# A nanobody against a bacterial multi-ubiquitin domain-containing protein

The starting design is a nanobody that sits against a bacterial multi-ubiquitin domain-containing protein mainly through CDR2, with CDR1 and CDR3 reaching a nearby helix.

Target: MSEHQTAEVDDDNVVDLLDVEECGKAGRKPPKARRYRIRIDKERYVVEVPEMTGRALLVLAGKTPPEQFTISQKLRGGQTETIGLDDVADFTRRGVERFMTLPLDQTEG

Starting nanobody: QLQLVESGGGLVQAGGSMRLSCAASRNIEYYSVGWHRQAPGKQRELVAKILFKYTDYADSVKGRFTISRDNTKNTVYLQMNSLKVEDTAVYYCAANLIGREELYWGQGTQVTVSS

The two are predicted to dock like this:
Amino acid sequence: MSEHQTAEVDDDNVVDLLDVEECGKAGRKPPKARRYRIRIDKERYVVEVPEMTGRALLVLAGKTPPEQFTISQKLRGGQTETIGLDDVADFTRRGVERFMTLPLDQTEG
Amino acid sequence: QLQLVESGGGLVQAGGSMRLSCAASRNIEYYSVGWHRQAPGKQRELVAKILFKYTDYADSVKGRFTISRDNTKNTVYLQMNSLKVEDTAVYYCAANLIGREELYWGQGTQVTVSS
């Protein structure tokens, strides 16, 4: 009998790759997935974790040292939220579309 | 360039334990780091990997092997318990920067489990 086989998580029902931008634009709640495709600026990345800090996202995008950049997420409906370096961006949150980076201006007072 | 150096392999009797170390030449906090193994006549297979707090294991080693990392020492460990003869292989450390496909490989360390 395999009653505990249902506790192994039915791998046939686990999404292999979730496109976060596509899911966010559609307004769907992202399912649990093995991998997540995320967009940072113009580039797309595939990661095997459901969340990353702002710092980790900047490193992923080649924006190093991360302290010299900001990162924000764009949500469905047009809202943009700044992500602190130690704050967690959750790829399974409804409505997350993409991430955007900007360098800190060296002449900024 | 990321350099990886494995250590800790050797001969051990079945049922025994062994810990492998993978020392990296730079900070590996944002790297996915894994242990792979290749037994004679077999294809290389992923055994365990770690990225941040997330770990994943091959079914054949779940419950017996534990991967961990110490970022202050730029080192990843594989604790192998309840070793079986079929765990005999060359074990390789491999790593890639998150989001990149390029893997950096160590030279490998032999693990031999005798009955």

Numbering is sequential along each chain, with no antibody scheme. In CDR2, Leu51 rests on target Val49, Phe52 on target Met52 and Ala56, and Tyr54 on target Val49 and Pro50. The binder's Lys49 forms a salt bridge with target Glu48, while its Lys53 pairs with target Glu51, which also takes a hydrogen bond from Tyr54. Binder Tyr30 covers Ala56 and Val59 of the target helix, and binder Ile98 meets its Leu60.

All structures and outcomes here are computed, and none is measured. Each variant is compared with the parent sequence, the best design up to that point.

## K53R

Predicted binding is essentially unchanged by K53R, which is set aside. The pose shifts, but arginine makes the same salt bridge to target Glu51 as lysine.

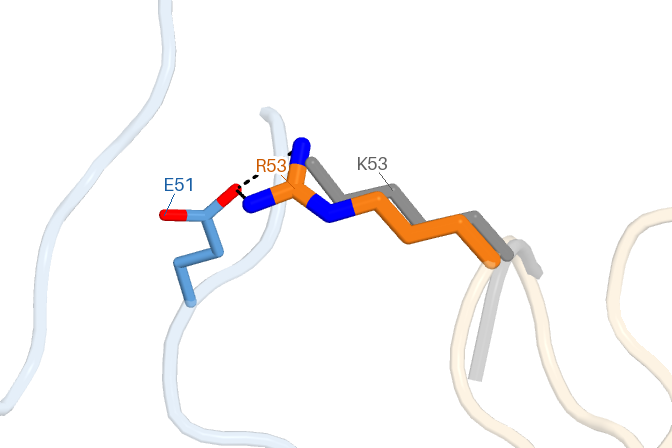
K53R beside target Glu51, with the old side chain gray, the new one orange and the target blue. Dashes in these pictures mark polar contacts in a single prediction; the text follows the consensus of the predictions, so the two can differ.

## G99K and R100E

Together, G99K and R100E in CDR3 give a far poorer predicted binder. Gly99 only grazes target Val46 and Leu60, whereas Lys99 presses on Leu60 in a shifted pose. Neither residue at 100 has a lasting contact, and the two changes' effects cannot be separated here.

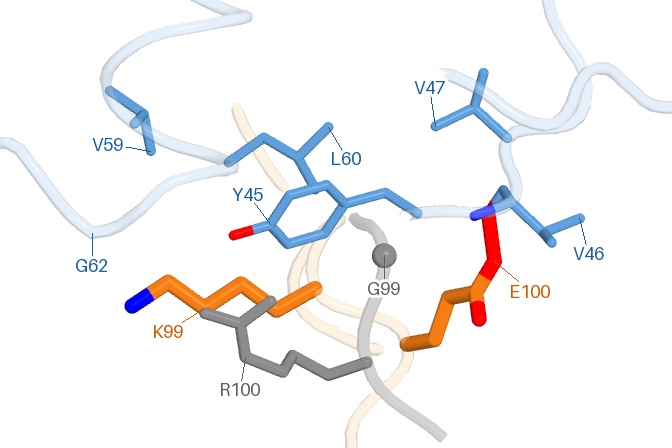
G99K and R100E near target Val46, Val59 and Leu60.

## Y54S and R100L

The calculation strongly disfavors Y54S with R100L, and no reliable pose emerges. Serine lacks the ring that covers target Val49 and Pro50 and the reach to target Glu51. That is a likely cause, though R100L may contribute.

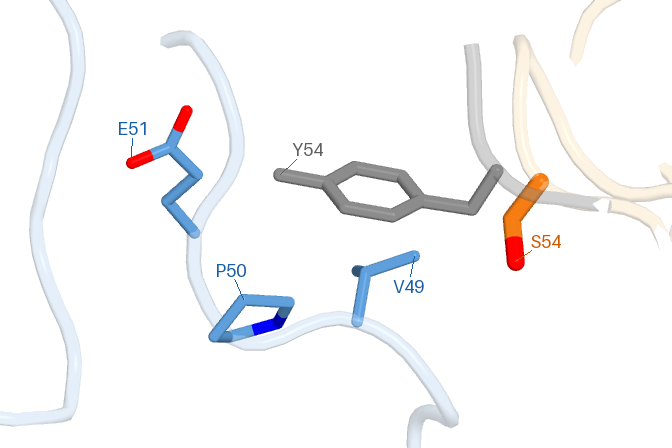
Y54S beside target Val49, Pro50 and Glu51.

## Y57R

Y57R, in CDR2, makes predicted binding stronger and enters the parent sequence. The nanobody shifts, but neither residue holds a steady contact with the target, so the contacts leave the gain unexplained.

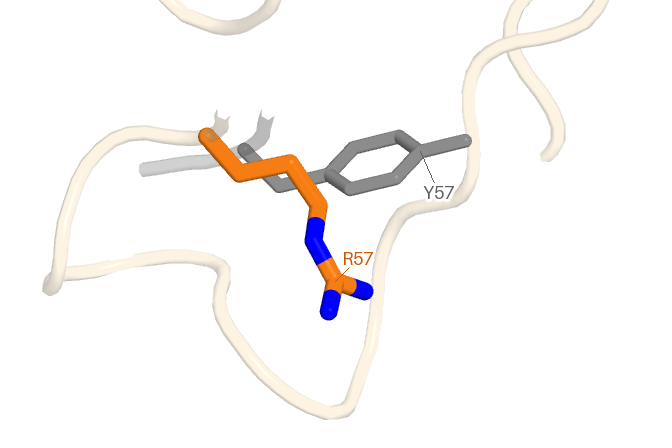
Y57R, with no target residue close enough to draw.

## I98L

With I98L, predicted binding stays about level, and isoleucine remains. In the parent sequence Ile98 lies against target Val59 and Leu60. Leucine keeps Leu60 and trades Val59 for target Met52 and Ala56, apparently an even hydrophobic exchange.

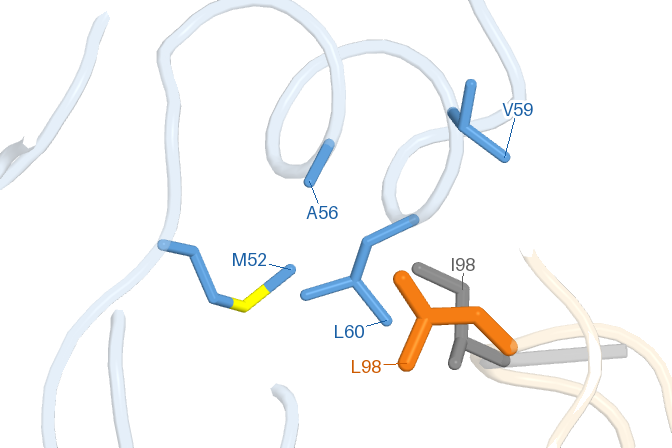
I98L among target Met52, Ala56, Val59 and Leu60.

## K53R and D56S

The pair K53R and D56S is favored by the calculation, and both are carried forward. Arg53 keeps the salt bridge to target Glu51 and, in a shifted pose, adds a main-chain hydrogen bond with target Ala7. Ser56 brushes target Glu8, where Asp56 had no stable contact. Binder Tyr54 gains target Ala7 and Val9, and binder Thr55 gains target Thr6.

CDR2 thus engages the target's N-terminal loop, perhaps helped by losing a negative charge near that acidic stretch. K53R alone was neutral, but in an earlier parent sequence, so neither change can take sole credit.

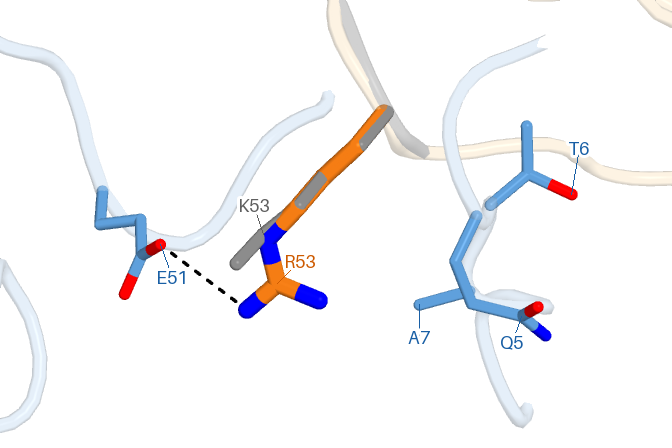
K53R near target Gln5, Thr6, Ala7 and Glu51, with the old binder laid onto the new pose.

## R100T

R100T makes little difference to predicted binding and is not kept. Arg100 only skims target Leu60 and Gly62, so there seems little to lose when threonine leaves them.

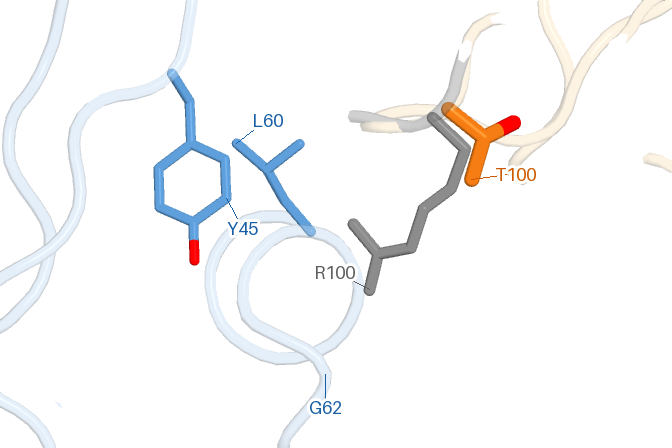
R100T near target Tyr45, Leu60 and Gly62.

## R57H

The calculation is about indifferent to R57H, so arginine stays. Arg57 by now has a salt bridge and a backbone hydrogen bond to target Glu8. Histidine keeps the backbone bond and replaces the bridge with packing and another hydrogen bond, which may compensate. Binder Asp59 also moves away from the like charge of target Asp11.

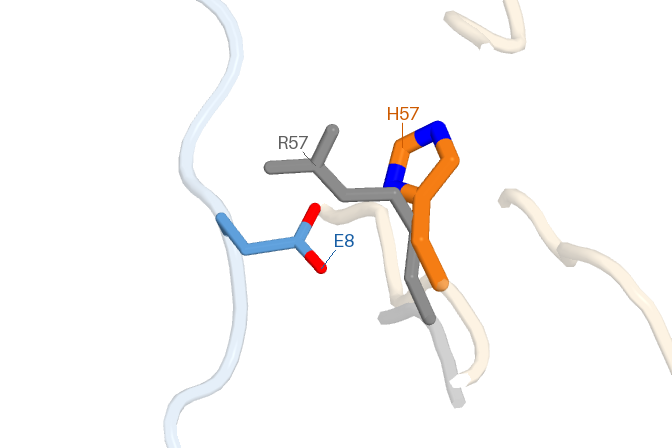
R57H beside target Glu8.

## Y54I

Predicted binding is far weaker with Y54I, which has no dependable pose. Tyr54 spans target Ala7, Val9, Val49, Pro50 and Glu51, hydrogen-bonding to the last. A short, branched hydrophobe presumably replaces neither the broad ring nor its hydroxyl.

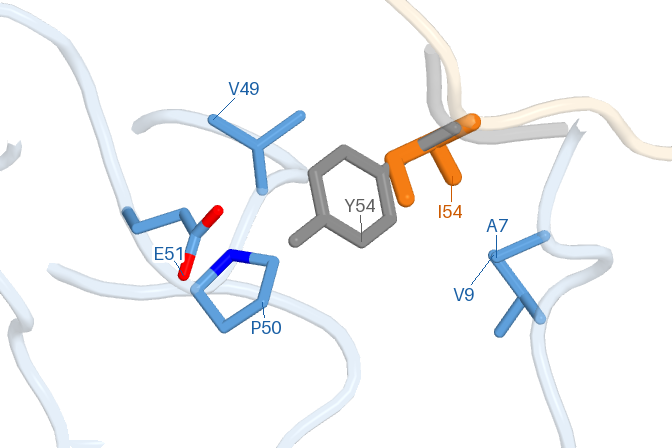
Y54I among target Ala7, Val9, Val49, Pro50 and Glu51.

## G99V

G99V yields a much poorer predicted binder. Valine packs against target Leu60, which glycine hardly reaches, and binder Asp59 leaves target Asp11, so the contacts suggest no penalty. Taken with the earlier variant carrying Lys99, this suggests that CDR3 needs glycine's small size or backbone freedom.

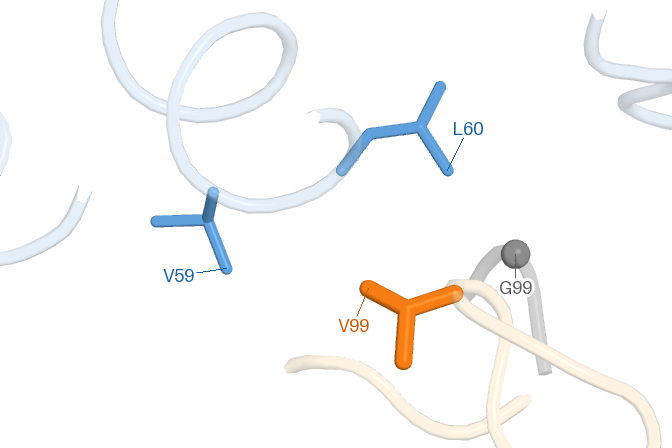
G99V beside target Val59 and Leu60.

## F52H

F52H is heavily disfavored by the calculation, and the complex cannot be modelled with confidence. Phe52 occupies a hydrophobic patch of target Val49, Met52 and Ala56, which probably suits a smaller, polar ring poorly.

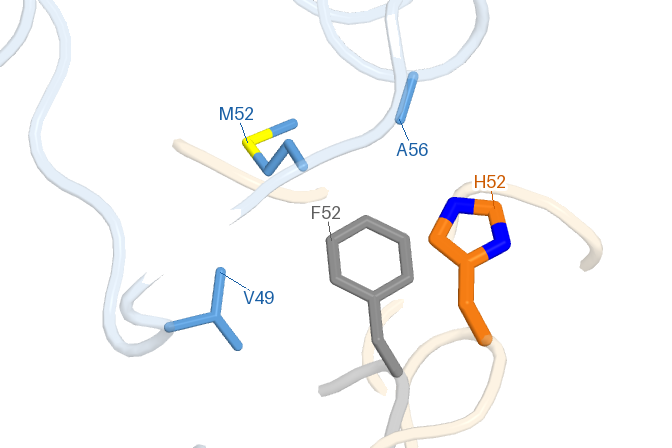
F52H against target Val49, Met52 and Ala56.

## R53H

R53H weakens predicted binding. The main-chain bond with target Ala7 survives, but the salt bridge to target Glu51 goes. Lysine and arginine both make that bridge, so a long, positive side chain appears to matter.

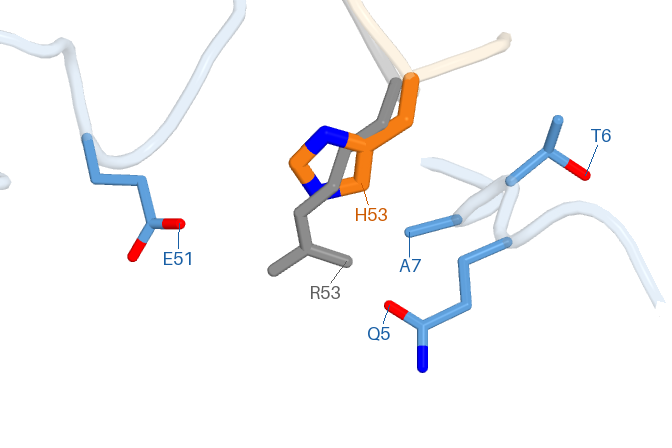
R53H near target Gln5, Thr6, Ala7 and Glu51.

## R57Y

The reversion R57Y produces a poorer predicted binder. Tyrosine gives up both bonds to target Glu8, and binder Tyr54 and Thr55 lose their hold on target Val9. Arginine and histidine both engage Glu8, which may steady this whole stretch.

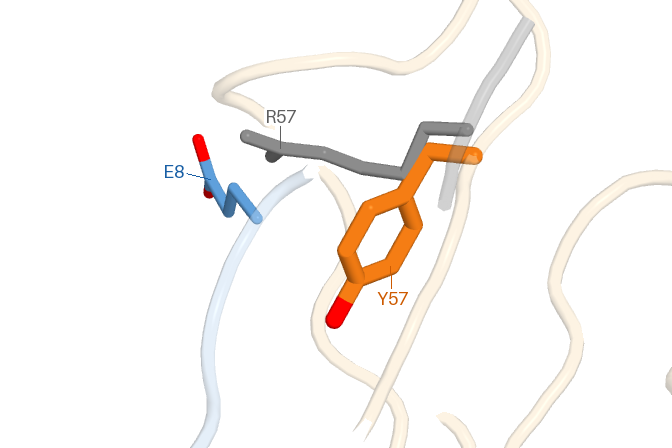
R57Y beside target Glu8.

## L51W

With L51W, predicted binding is much weaker. Tryptophan still covers target Val49 and adds a hydrogen bond to the backbone of target Glu48, but binder Tyr54 loses its packing against target Ala7 and Glu51. The bulky indole seems to disturb a more valuable neighbor.

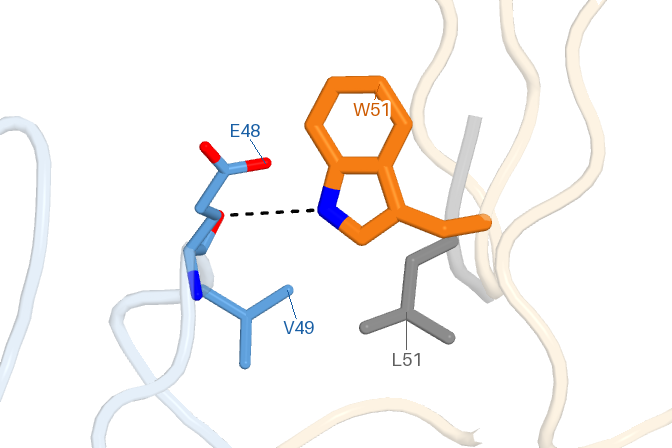
L51W beside target Glu48 and Val49.

## I50W

I50W is sharply disfavored by the calculation and leaves the pose uncertain. Binder Ile50 has no persistent target contact, so the cause is probably indirect, perhaps distortion of CDR2 by the large ring.

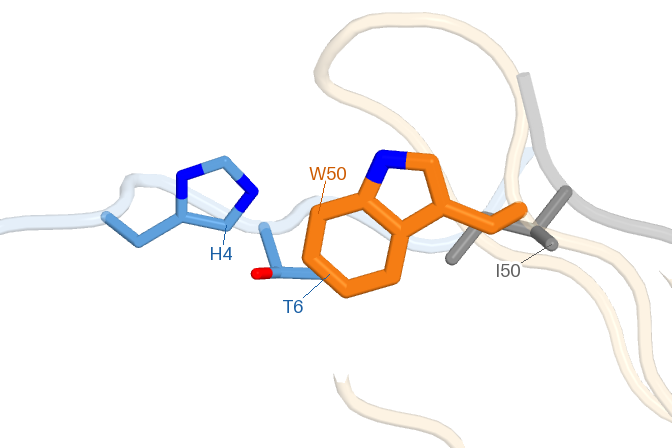
I50W near target His4 and Thr6.

## T55N

Predicted binding holds about steady with T55N, which is not adopted. Asparagine preserves the main-chain hydrogen bonds with target Ala7 and Val9, while its packing moves from target Thr6 to Glu8.

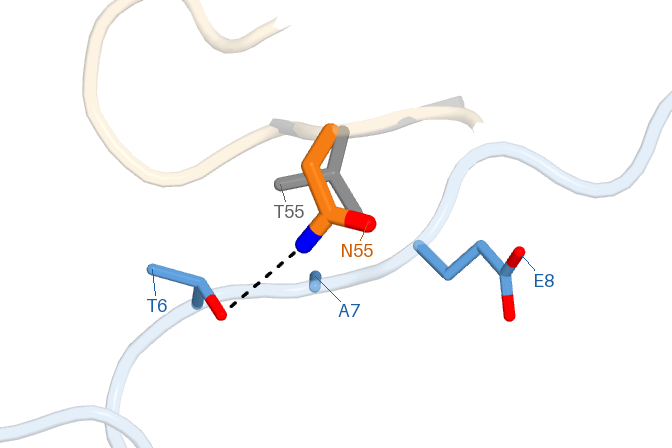
T55N alongside target Thr6, Ala7 and Glu8.

## T55E

T55E gives weaker predicted binding. The pose shifts and position 55 lets go of the target. Binder Arg53 also loses target Ala7, and binder Tyr54 loses target Ala7 and Val9. Since neutral asparagine is tolerated, repulsion from the acidic loop is a plausible cause.

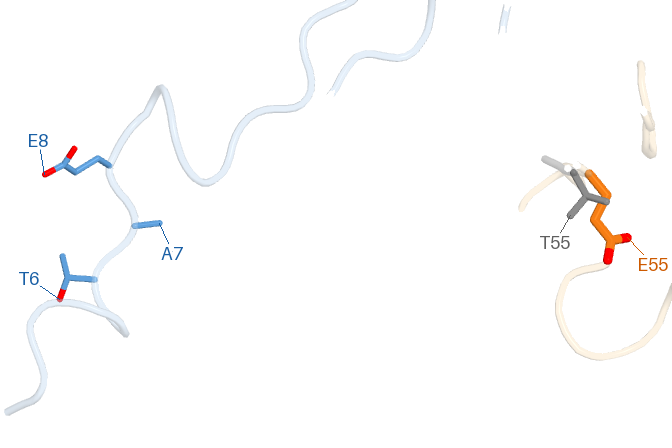
T55E alongside target Thr6, Ala7 and Glu8.

## I98M

I98M makes a better predicted binder and joins the parent sequence. Ile98 at this stage touches only target Leu60, whereas methionine reaches target Met52, Ala56, Val59 and Leu60. Binder Ser32 gains a hydrogen bond to target Glu48, and binder Leu51 packs against that glutamate too. The longer, flexible chain may fit a patch that isoleucine and leucine each cover only in part.

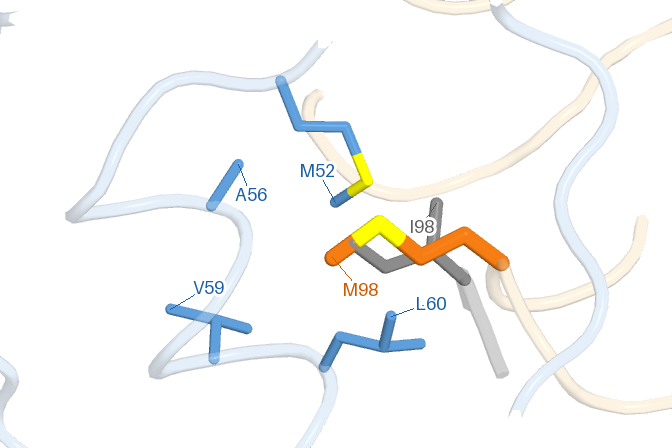
I98M among target Met52, Ala56, Val59 and Leu60.

## S32N and S56F

Combining S32N and S56F leaves predicted binding much as it was, and neither is kept. In CDR1, Asn32 loses serine's hydrogen bond to target Glu48, and binder Leu51 slips off that residue. Phe56 only grazes target Glu8, Val9 and Arg34, while binder Asp59 nears the like charge of target Asp12. The contacts do not show why this costs so little.

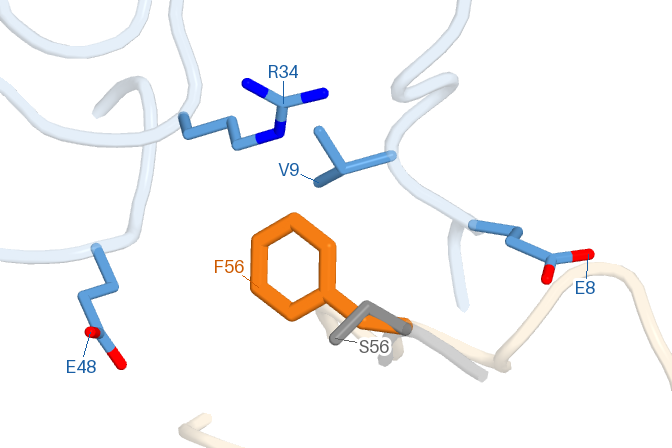
S56F with target Glu8, Val9, Arg34 and Glu48.

## The design with K53R, D56S, Y57R and I98M

The best design carries these four changes. Its predicted binding is far stronger than that of the start, and its modelled interface is confident.

Final nanobody: QLQLVESGGGLVQAGGSMRLSCAASRNIEYYSVGWHRQAPGKQRELVAKILFRYTSRADSVKGRFTISRDNTKNTVYLQMNSLKVEDTAVYYCAANLMGREELYWGQGTQVTVSS

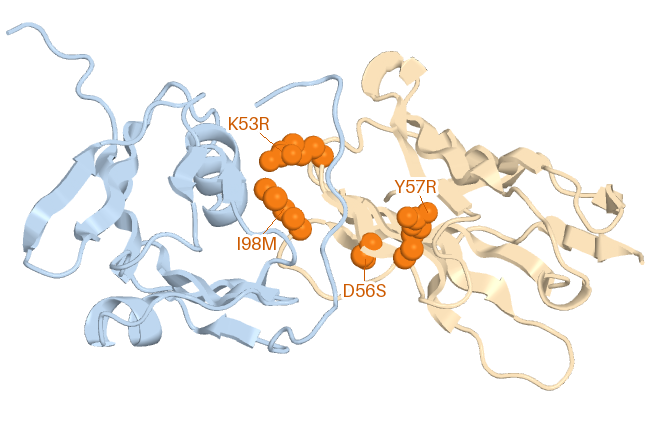
The final complex, with the target pale blue, the binder pale orange and the changed side chains as orange spheres.

## What this target wants from a binder

The predictions favor a hydrophobic core in CDR2: a moderately sized Leu51 on target Val49, a nonpolar aromatic Phe52 on target Met52 and Ala56, and Tyr54 linking the target's Val49 to Glu51 stretch with its N-terminal loop. Over the target helix, binder Tyr30 stays in place, and the preferred CDR3 has a flexible methionine at 98 and glycine at 99.

Around that core, they favor partners for the target's acids: a long, positive side chain at binder 53 for target Glu51, and arginine or histidine at binder 57 for target Glu8. A small, neutral, polar residue at binder 55 preserves backbone pairing with target Ala7 and Val9. Binder positions 32, 56 and 100 appear more tolerant.

The calculation argues against a negative charge at binder 55, tryptophan at 50 or 51, a polar ring at 52, loss of the tyrosine at 54, and added bulk at 99.